# Editing a nanobody against tropinone reductase I

The surface of tropinone reductase I (from Pentapetalae) covered by the starting nanobody comprised one helix face, a neighbouring strand and part of a second helix.

Target sequence: MAEAKINLGDRWSLKGLTALVTGGSRGIGHAIVEELARSGAVVHTCSRSQRDLHERLLEWESKGLKVTGSVCDLISRDEREKLMETVSSAFDGKLNILVSLAPY

Starting nanobody: EVQLVESGGGLVQPGGSLRLSCAASGVTLSSDAMGWFRQAPGKGREFVATHYNSGNSGRTNYADSVKGRFTISRDNAGNSVYLQMNSLRAEDTAVYYCLFDPYANGIFAFYKSYWGQGTQVTVSS

The predicted pose of the binder on its target:
């Protein structure tokens, strides 16, 4: 079940905000990453597959979107904890938006 | 200012070898990644290999399609990364781009990375 904390319908920019979207390399996650980044957010996402992650990050870079990523198997507790450390480091401890799309 | 200059591309027969070089200037080395991506005609840019510099050790990672045939190496004294390409195939034909990414902690920040201008590799009979 996905948990989303997105300000949908806000006509204003998300500039200055940071977001983590788990499972953003495909499907609904891919669309959410794009919409948040187009609205001005700096987005971090993750995928279990480095190949899929690289393809999406290169696509987003070509569209001028500010997206970073890391490889993470969300089933693994250790990898989830490392992901949160990575996100904290990348965003100087500021995470404004969390969209959790992977199974718990 | 960070600049990356690739060299070593060219025309080679199938089964042949090439060695690509990328010289980086304007960087302060600490924990970082350097690597190679390639773009074939009509396709997007794809991952080839990376070298992660983490303190006194480095780790490498390869795309499945090149594993066992390509070797990435790095000369920290010269701020250079190399790609030895052996057993070349027609599908290896592409422009090869050097990348420098100052985020080595497992973060891929391609929109902040530095890219070279590319060097053409053509594998043809």
């Amino acid at each position: 079940m996905a948990e989303a904390k997105i300000n949908l319908g806000d006509r204003w920019s998300l500039k200055g905000l940071t977001a983590l979207v788990t499972g953003g390399s495909r499907g609904i996650g891919h669309a959410i990453v794009e919409e948040l980044a187009r609205s001005g957010a700096v987005v971090h996402t993750c995928s279990r597959s480095q190949r899929d992650l690289h393809e999406r990050l290169l696509e987003w870079e070509s569209k001028g979107l500010k997206v970073t990523g890391s490889v993470c198997d969300l089933i693994s507790r250790d990898e989830r904890e490392k992901l949160m450390e990575t996100v904290s480091s990348a965003f100087d401890g500021k995470l404004n938006i969390l969209v959790s799309l992977a199974p718990y | 200012e960070v600049q990356l200059v690739e060299s070593g591309g060219g025309l080679v027969q199938p089964g042949g070898s090439l060695r690509l070089s990328c010289a980086a200037s304007g960087v302060t080395l600490s924990s970082d990644a350097m690597g190679w991506f390639r773009q074939a005609p009509g396709k997007g840019r794809e991952f080839v290999a990376t070298h992660y510099n983490s303190g006194n050790s480095g780790r490498t990672n390869y795309a499945d399609s090149v594993k066992g045939r390509f070797t990435i190496s790095r000369d920290n004294a010269g701020n250079s990364v190399y790609l030895q390409m052996n057993s070349l195939r027609a599908e290896d034909t592409a422009v090869y781009y050097c990348l420098f990414d100052p985020y080595a902690n497992g973060i891929f920040a391609f929109y902040k990375s530095y890219w070279g201008q590319g060097t053409q590799v053509t594998v043809s009979s």

Residues are numbered sequentially along each chain, not by an antibody scheme. The binder's CDR3 laid F108 and F110 against the target helix spanning Q50 to L58, Y111 against target K66 to T68, and I107 against target T86. Framework residues F37, F47 and W115 also met the first helix. All structures and binding outcomes were predicted computationally, and none was measured. Each round edited the best design so far, called the reference.

## Round 1: F110->W and Y111->T

Binder F110 had rested against target H54, L57 and L58, and Y111 against target K66, V67 and T68. The predicted effect of F110->W with Y111->T on binding was strongly negative. No reliable pose emerged. The indole may have crowded the helix, or threonine covered too little strand.

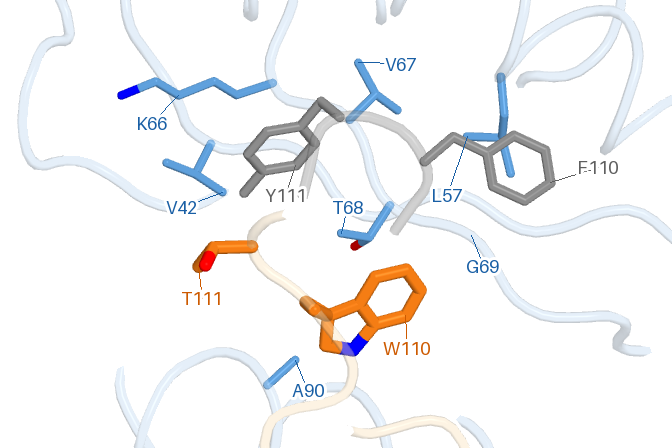
F110->W and Y111->T overlaid on the reference pose, with old side chains gray, new ones orange and target residues, including L57 and K66 to G69, blue. Only one of the repeated predictions is pictured each time, with dashes for its possible hydrogen bonds; a bond that most other predictions lack is treated as absent in the text.

## Round 2: F108->L and Y111->A

Binder F108 had contacted target Q50, L53, H54 and L57 and shared a backbone hydrogen bond with G69, while Y111 covered the strand. With F108->L and Y111->A in place, predicted binding was far weaker. The binder could not be placed confidently, possibly because two aromatic surfaces were lost together.

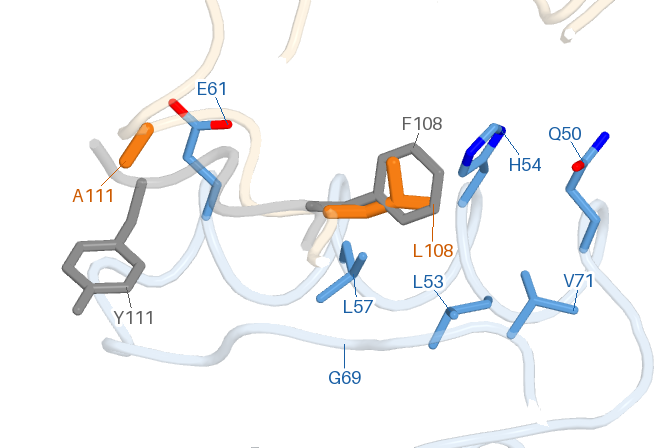
F108->L and Y111->A with target Q50, L53, H54, L57 and G69.

## Round 3: N53->R and A104->Y

Neither N53 in CDR2 nor A104 in CDR3 had touched the target consistently. Relative to the reference, N53->R with A104->Y was predicted to bind far better, and both edits were carried forward. Neither new residue made a steady contact, so the gain remained unexplained and could not be assigned to either.

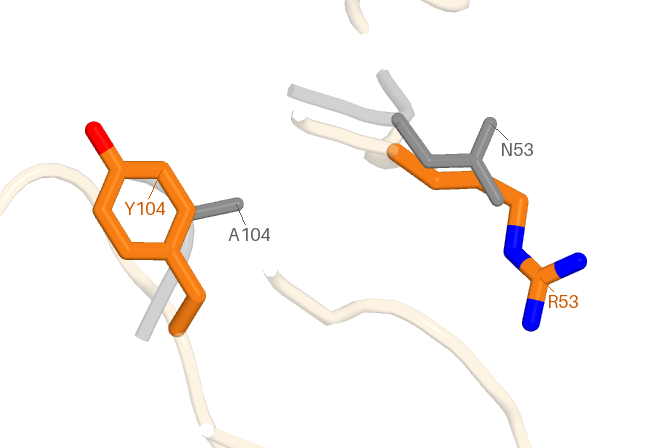
N53->R and A104->Y, with no target residue close enough to draw.

## Round 4: F110->L

The ring of binder F110 had lain across target H54, L57 and L58. F110->L was expected to render the binder far less potent at binding. Leucine kept only L57 and L58, and binder R45 lost its salt bridge to target E61, suggesting a looser hold on the helix in this pose.

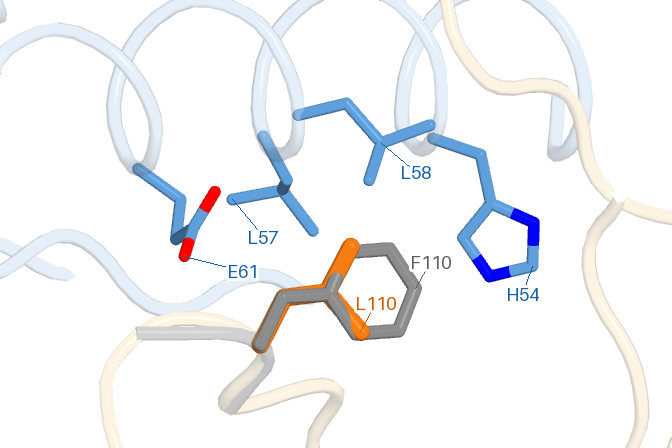
F110->L with target H54, L57, L58 and E61.

## Round 5: G106->L

Binder G106 had only grazed target S70. The computed effect of G106->L was strongly negative, and no dependable pose remained. The loop may have needed glycine's small size or backbone freedom.

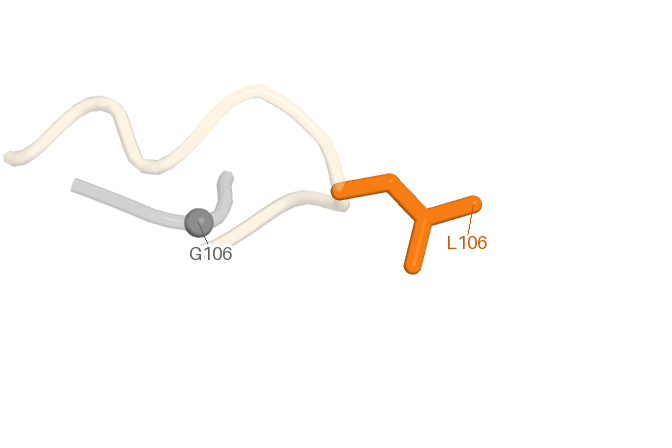
G106->L overlaid on the reference pose, with no target residue within drawing range.

## Round 6: D101->G

D101, early in CDR3, had no persistent target contact. With D101->G in place, modelled binding was stronger, and this design became the reference. Glycine made no steady contact either, but the pose shifted, and binder Y104 replaced I107 against target H44, T68 and T86. Added flexibility or removal of the charge may have let the loop resettle.

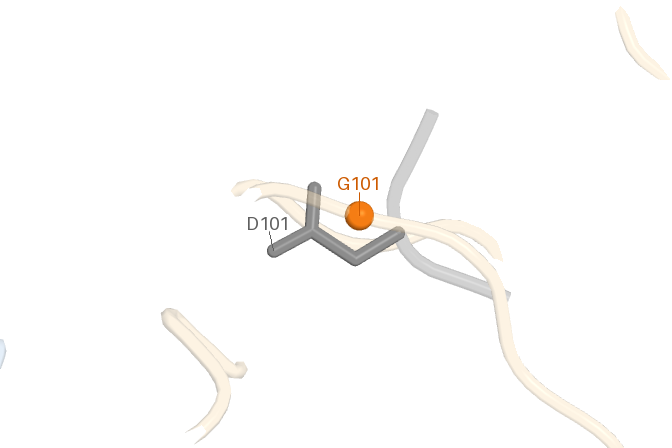
D101->G, with no target residue near enough to show.

## Round 7: F110->L

In the shifted pose, binder F110 had met target H54, L57, L58 and E61. F110->L was predicted to bind about as well as the reference, which was retained. Leucine kept all but E61, while binder F47 reached target Q50, and binder I107 and the F108 backbone engaged target H54. These additions may have offset an edit that had been costly in round 4.

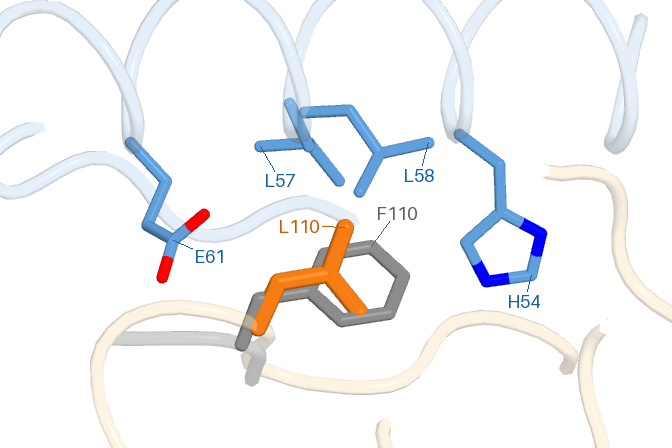
F110->L beside target H54, L57, L58 and E61.

## Round 8: Y111->R

Binder Y111 had covered target K66, V67 and T68. Y111->R left the design far less potent in predicted binding. Arginine merely brushed target E61, and despite new contacts elsewhere, binder Y104 lost target H44, T68 and T86. A flexible cation was probably a poor substitute for a flat ring beside a lysine.

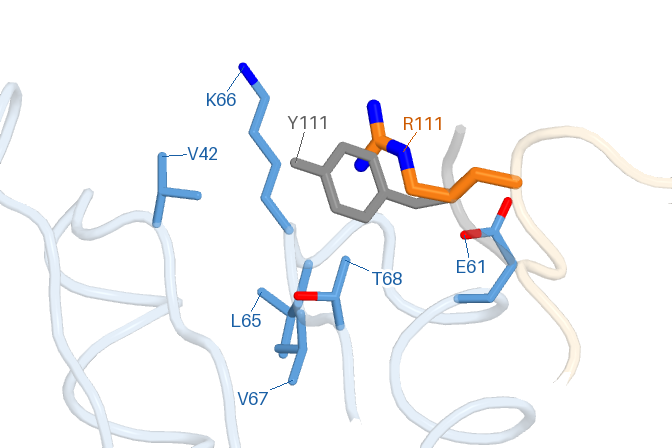
Y111->R with target V42, E61 and L65 to T68.

## Round 9: Y104->P and F110->L

Binder Y104 had sat among target H44, T68, T86 and A90, and F110 on the first helix. The modelled effect of Y104->P with F110->L was strongly negative. The pose moved, proline found no steady partner, leucine held only target L57 and L58, and binder N105 lost its hydrogen bonds to target V71. Since F110->L alone had been neutral on this reference, proline was the likelier cause.

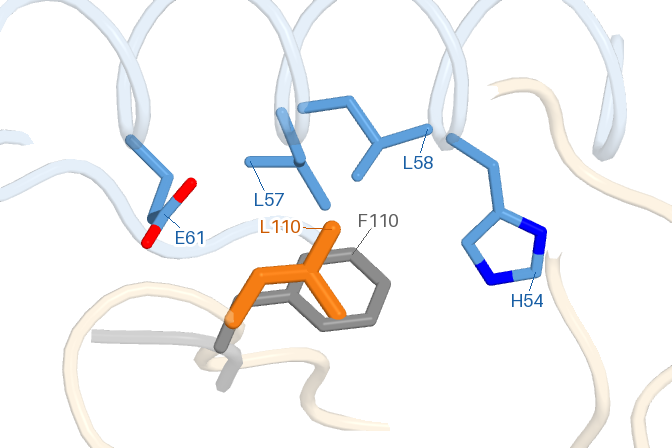
The F110->L edit of this pair, with target H54, L57, L58 and E61.

## Round 10: F110->Q and Y111->F

Binder F110 and Y111 had bridged the target's helix and strand. With F110->Q and Y111->F in place, computed binding was far weaker, and the pose was uncertain. A polar amide plausibly suited the target's leucines poorly, although loss of the tyrosine hydroxyl could also have mattered.

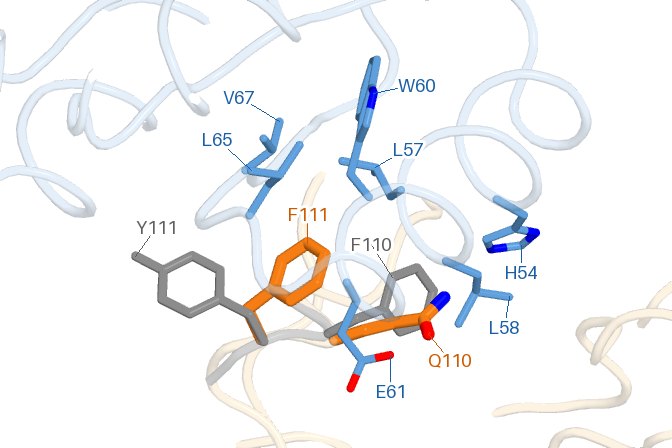
F110->Q and Y111->F overlaid on the reference pose, near target L57, L58, E61 and V67.

## Round 11: I107->R

Binder I107 had nestled between target Q50 and L53 on the helix and G69, S70 and V71 on the strand. Relative to the reference, I107->R was predicted to bind far worse. No trustworthy pose resulted, perhaps because this groove could not accommodate a long, charged side chain.

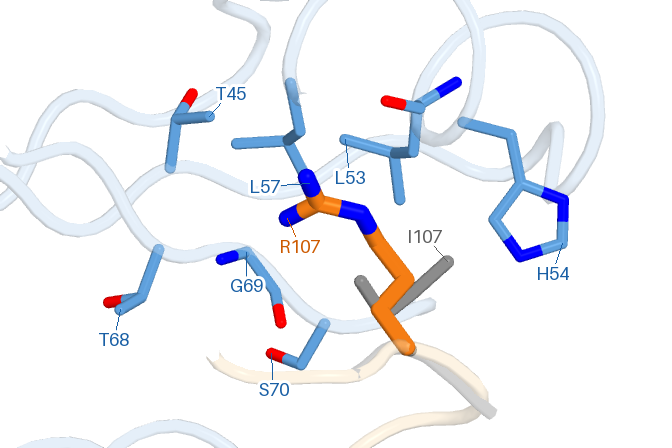
I107->R overlaid on the reference pose, near target L53, H54, L57, G69 and S70.

## Round 12: F110->M

Binder F110 had touched target H54, L57, L58 and E61. F110->M was expected to leave the binder about equally potent, and it was not adopted. Methionine preserved those contacts and binder I107 gained target H54, suggesting that aromaticity was dispensable in this pose.

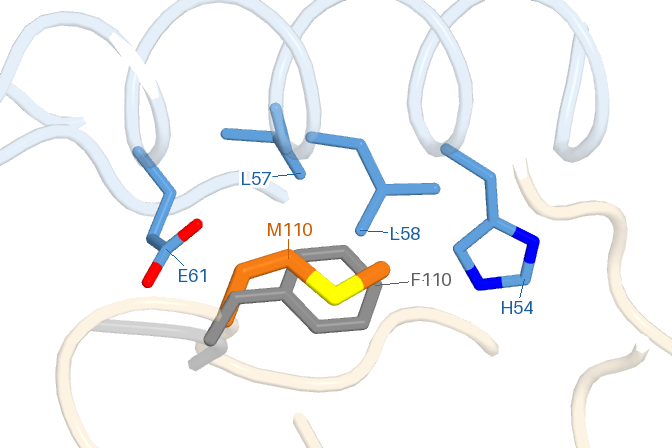
F110->M with target H54, L57, L58 and E61.

## Round 13: G106->I

The backbone of binder G106 had hydrogen-bonded to target Q50. The predicted effect of G106->I was strongly negative. As with leucine, no reliable placement was found, consistent with a loop that could not accept bulk here.

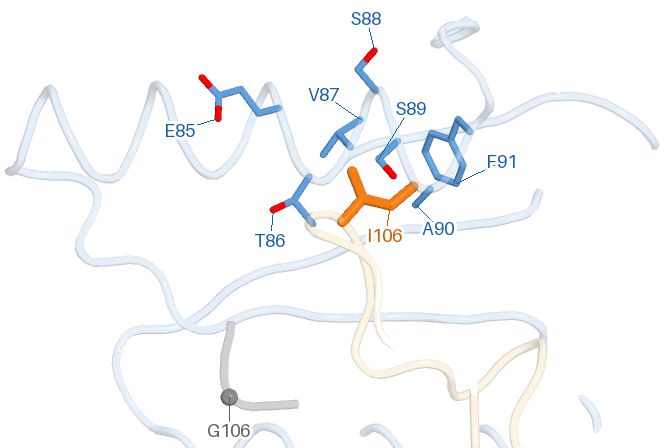
G106->I overlaid on the reference pose, with target E85 to F91.

## Round 14: F110->I

Binder F110 still lay on target H54, L57, L58 and E61. With F110->I in place, predicted binding was stronger, and the edit was carried forward. Isoleucine kept all but target H54, which gained contact with binder I107 and a hydrogen bond from the F108 backbone; binder F47 also reached target Q50. Leucine had brought the same additions without benefit, so the advantage may have lain in isoleucine's shape and retained E61 contact.

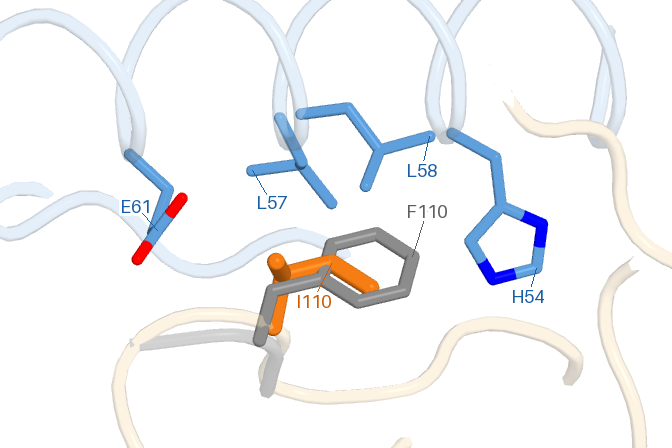
F110->I with target H54, L57, L58 and E61.

## Round 15: I107->Y

Binder I107 had filled the groove lined by target Q50, L53, H54 and G69 to V71. I107->Y was computed to bind far worse than the reference. The pose shifted, and the new tyrosine settled on target H44, T68, T86 and A90, displacing binder Y104. Like arginine, it was probably too large for the groove.

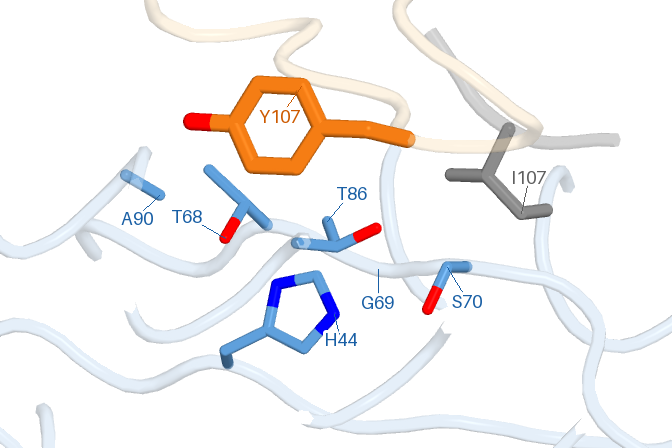
I107->Y with the old binder overlaid on the new pose, near target H44, T68, T86 and A90.

## Round 16: Y103->N and Y104->N

Binder Y103 had skimmed target Q50, whereas Y104 had engaged target H44, T68, T86 and A90. Y103->N with Y104->N was predicted to make the binder far less potent. In an altered pose, N103 had no stable contact, N104 only grazed target T86 and S89, and binder N105 lost target V71. Removal of the Y104 ring was a plausible cause, though not isolated.

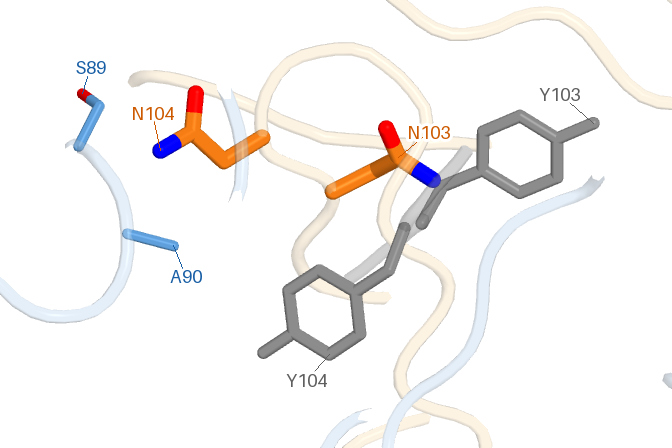
Y103->N and Y104->N with the old binder overlaid on the new pose, near target S89 and A90.

## Round 17: Y104->A and K112->Y

Binder Y104 had occupied the same patch, and K112 had lightly touched target T68. The modelled effect of Y104->A with K112->Y was negative. Alanine made no lasting contact, Y112 leaned on target T68, and binder N105 lost a hydrogen bond to target V71. The added ring apparently did not make up for the one removed.

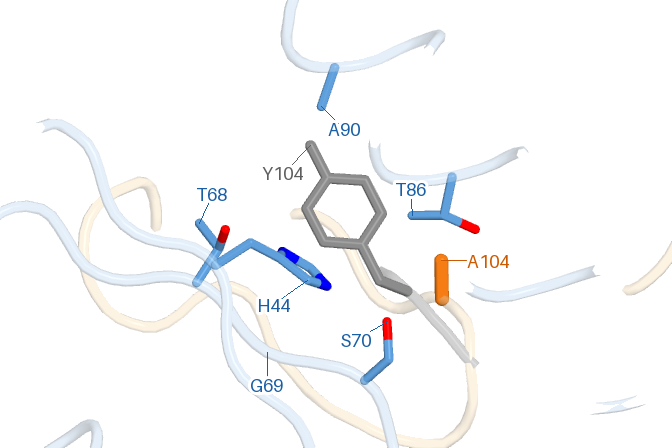
Y104->A with target H44, T68 to S70, T86 and A90.

## Round 18: A109->N

Binder A109 had made marginal contact with target T68. With A109->N in place, computed binding was far weaker. Asparagine's contact remained marginal, and although binder N105 gained hydrogen bonds, binder Y104 lost target H44 and T68, and binder R45 lost target L58. The larger, polar residue may have distorted the loop.

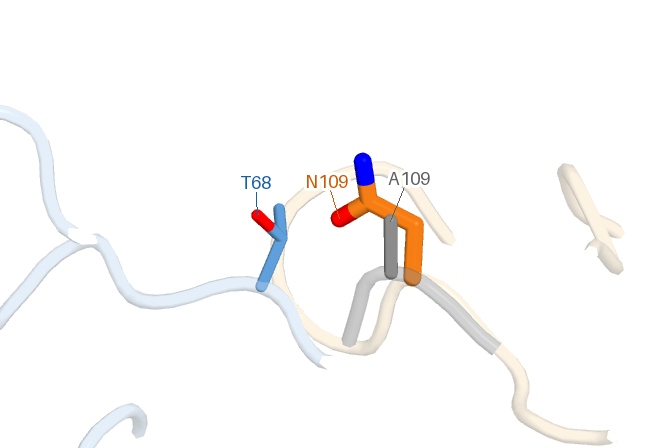
A109->N with target T68.

## The final design and the target's preferences

The best design came from round 14. It carried N53->R, D101->G, A104->Y and F110->I, had a confidently modelled interface, and was predicted to bind far better than the start.

Final sequence: EVQLVESGGGLVQPGGSLRLSCAASGVTLSSDAMGWFRQAPGKGREFVATHYRSGNSGRTNYADSVKGRFTISRDNAGNSVYLQMNSLRAEDTAVYYCLFGPYYNGIFAIYKSYWGQGTQVTVSS

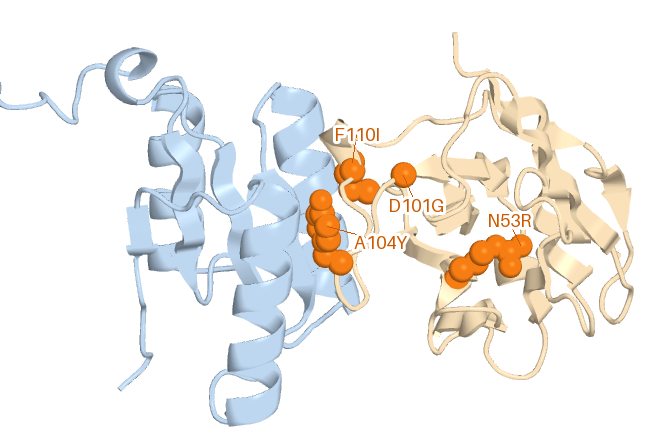
The final complex, with the target pale blue, the binder pale orange and side chains differing from the start as orange spheres.

The predictions favored a CDR3 spanning both helices and the intervening strands. They preferred tyrosine at binder position 104 against target H44, T68, T86 and A90, a compact hydrophobe such as isoleucine at 107 in the groove, and tyrosine at 111 over target K66 to T68. Binder position 110 suited a hydrophobic side chain against target L57 and L58, with isoleucine the best tried. Binder N105, G106 and F108 supplied hydrogen bonds, while framework F37, R45, F47 and W115 covered the first helix.

The predictions also favored small residues at binder positions 101, 106 and 109, probably for loop shape. They disfavored bulk at 106, large or charged residues at 107, asparagine at 109, and loss of the rings at 104 and 111.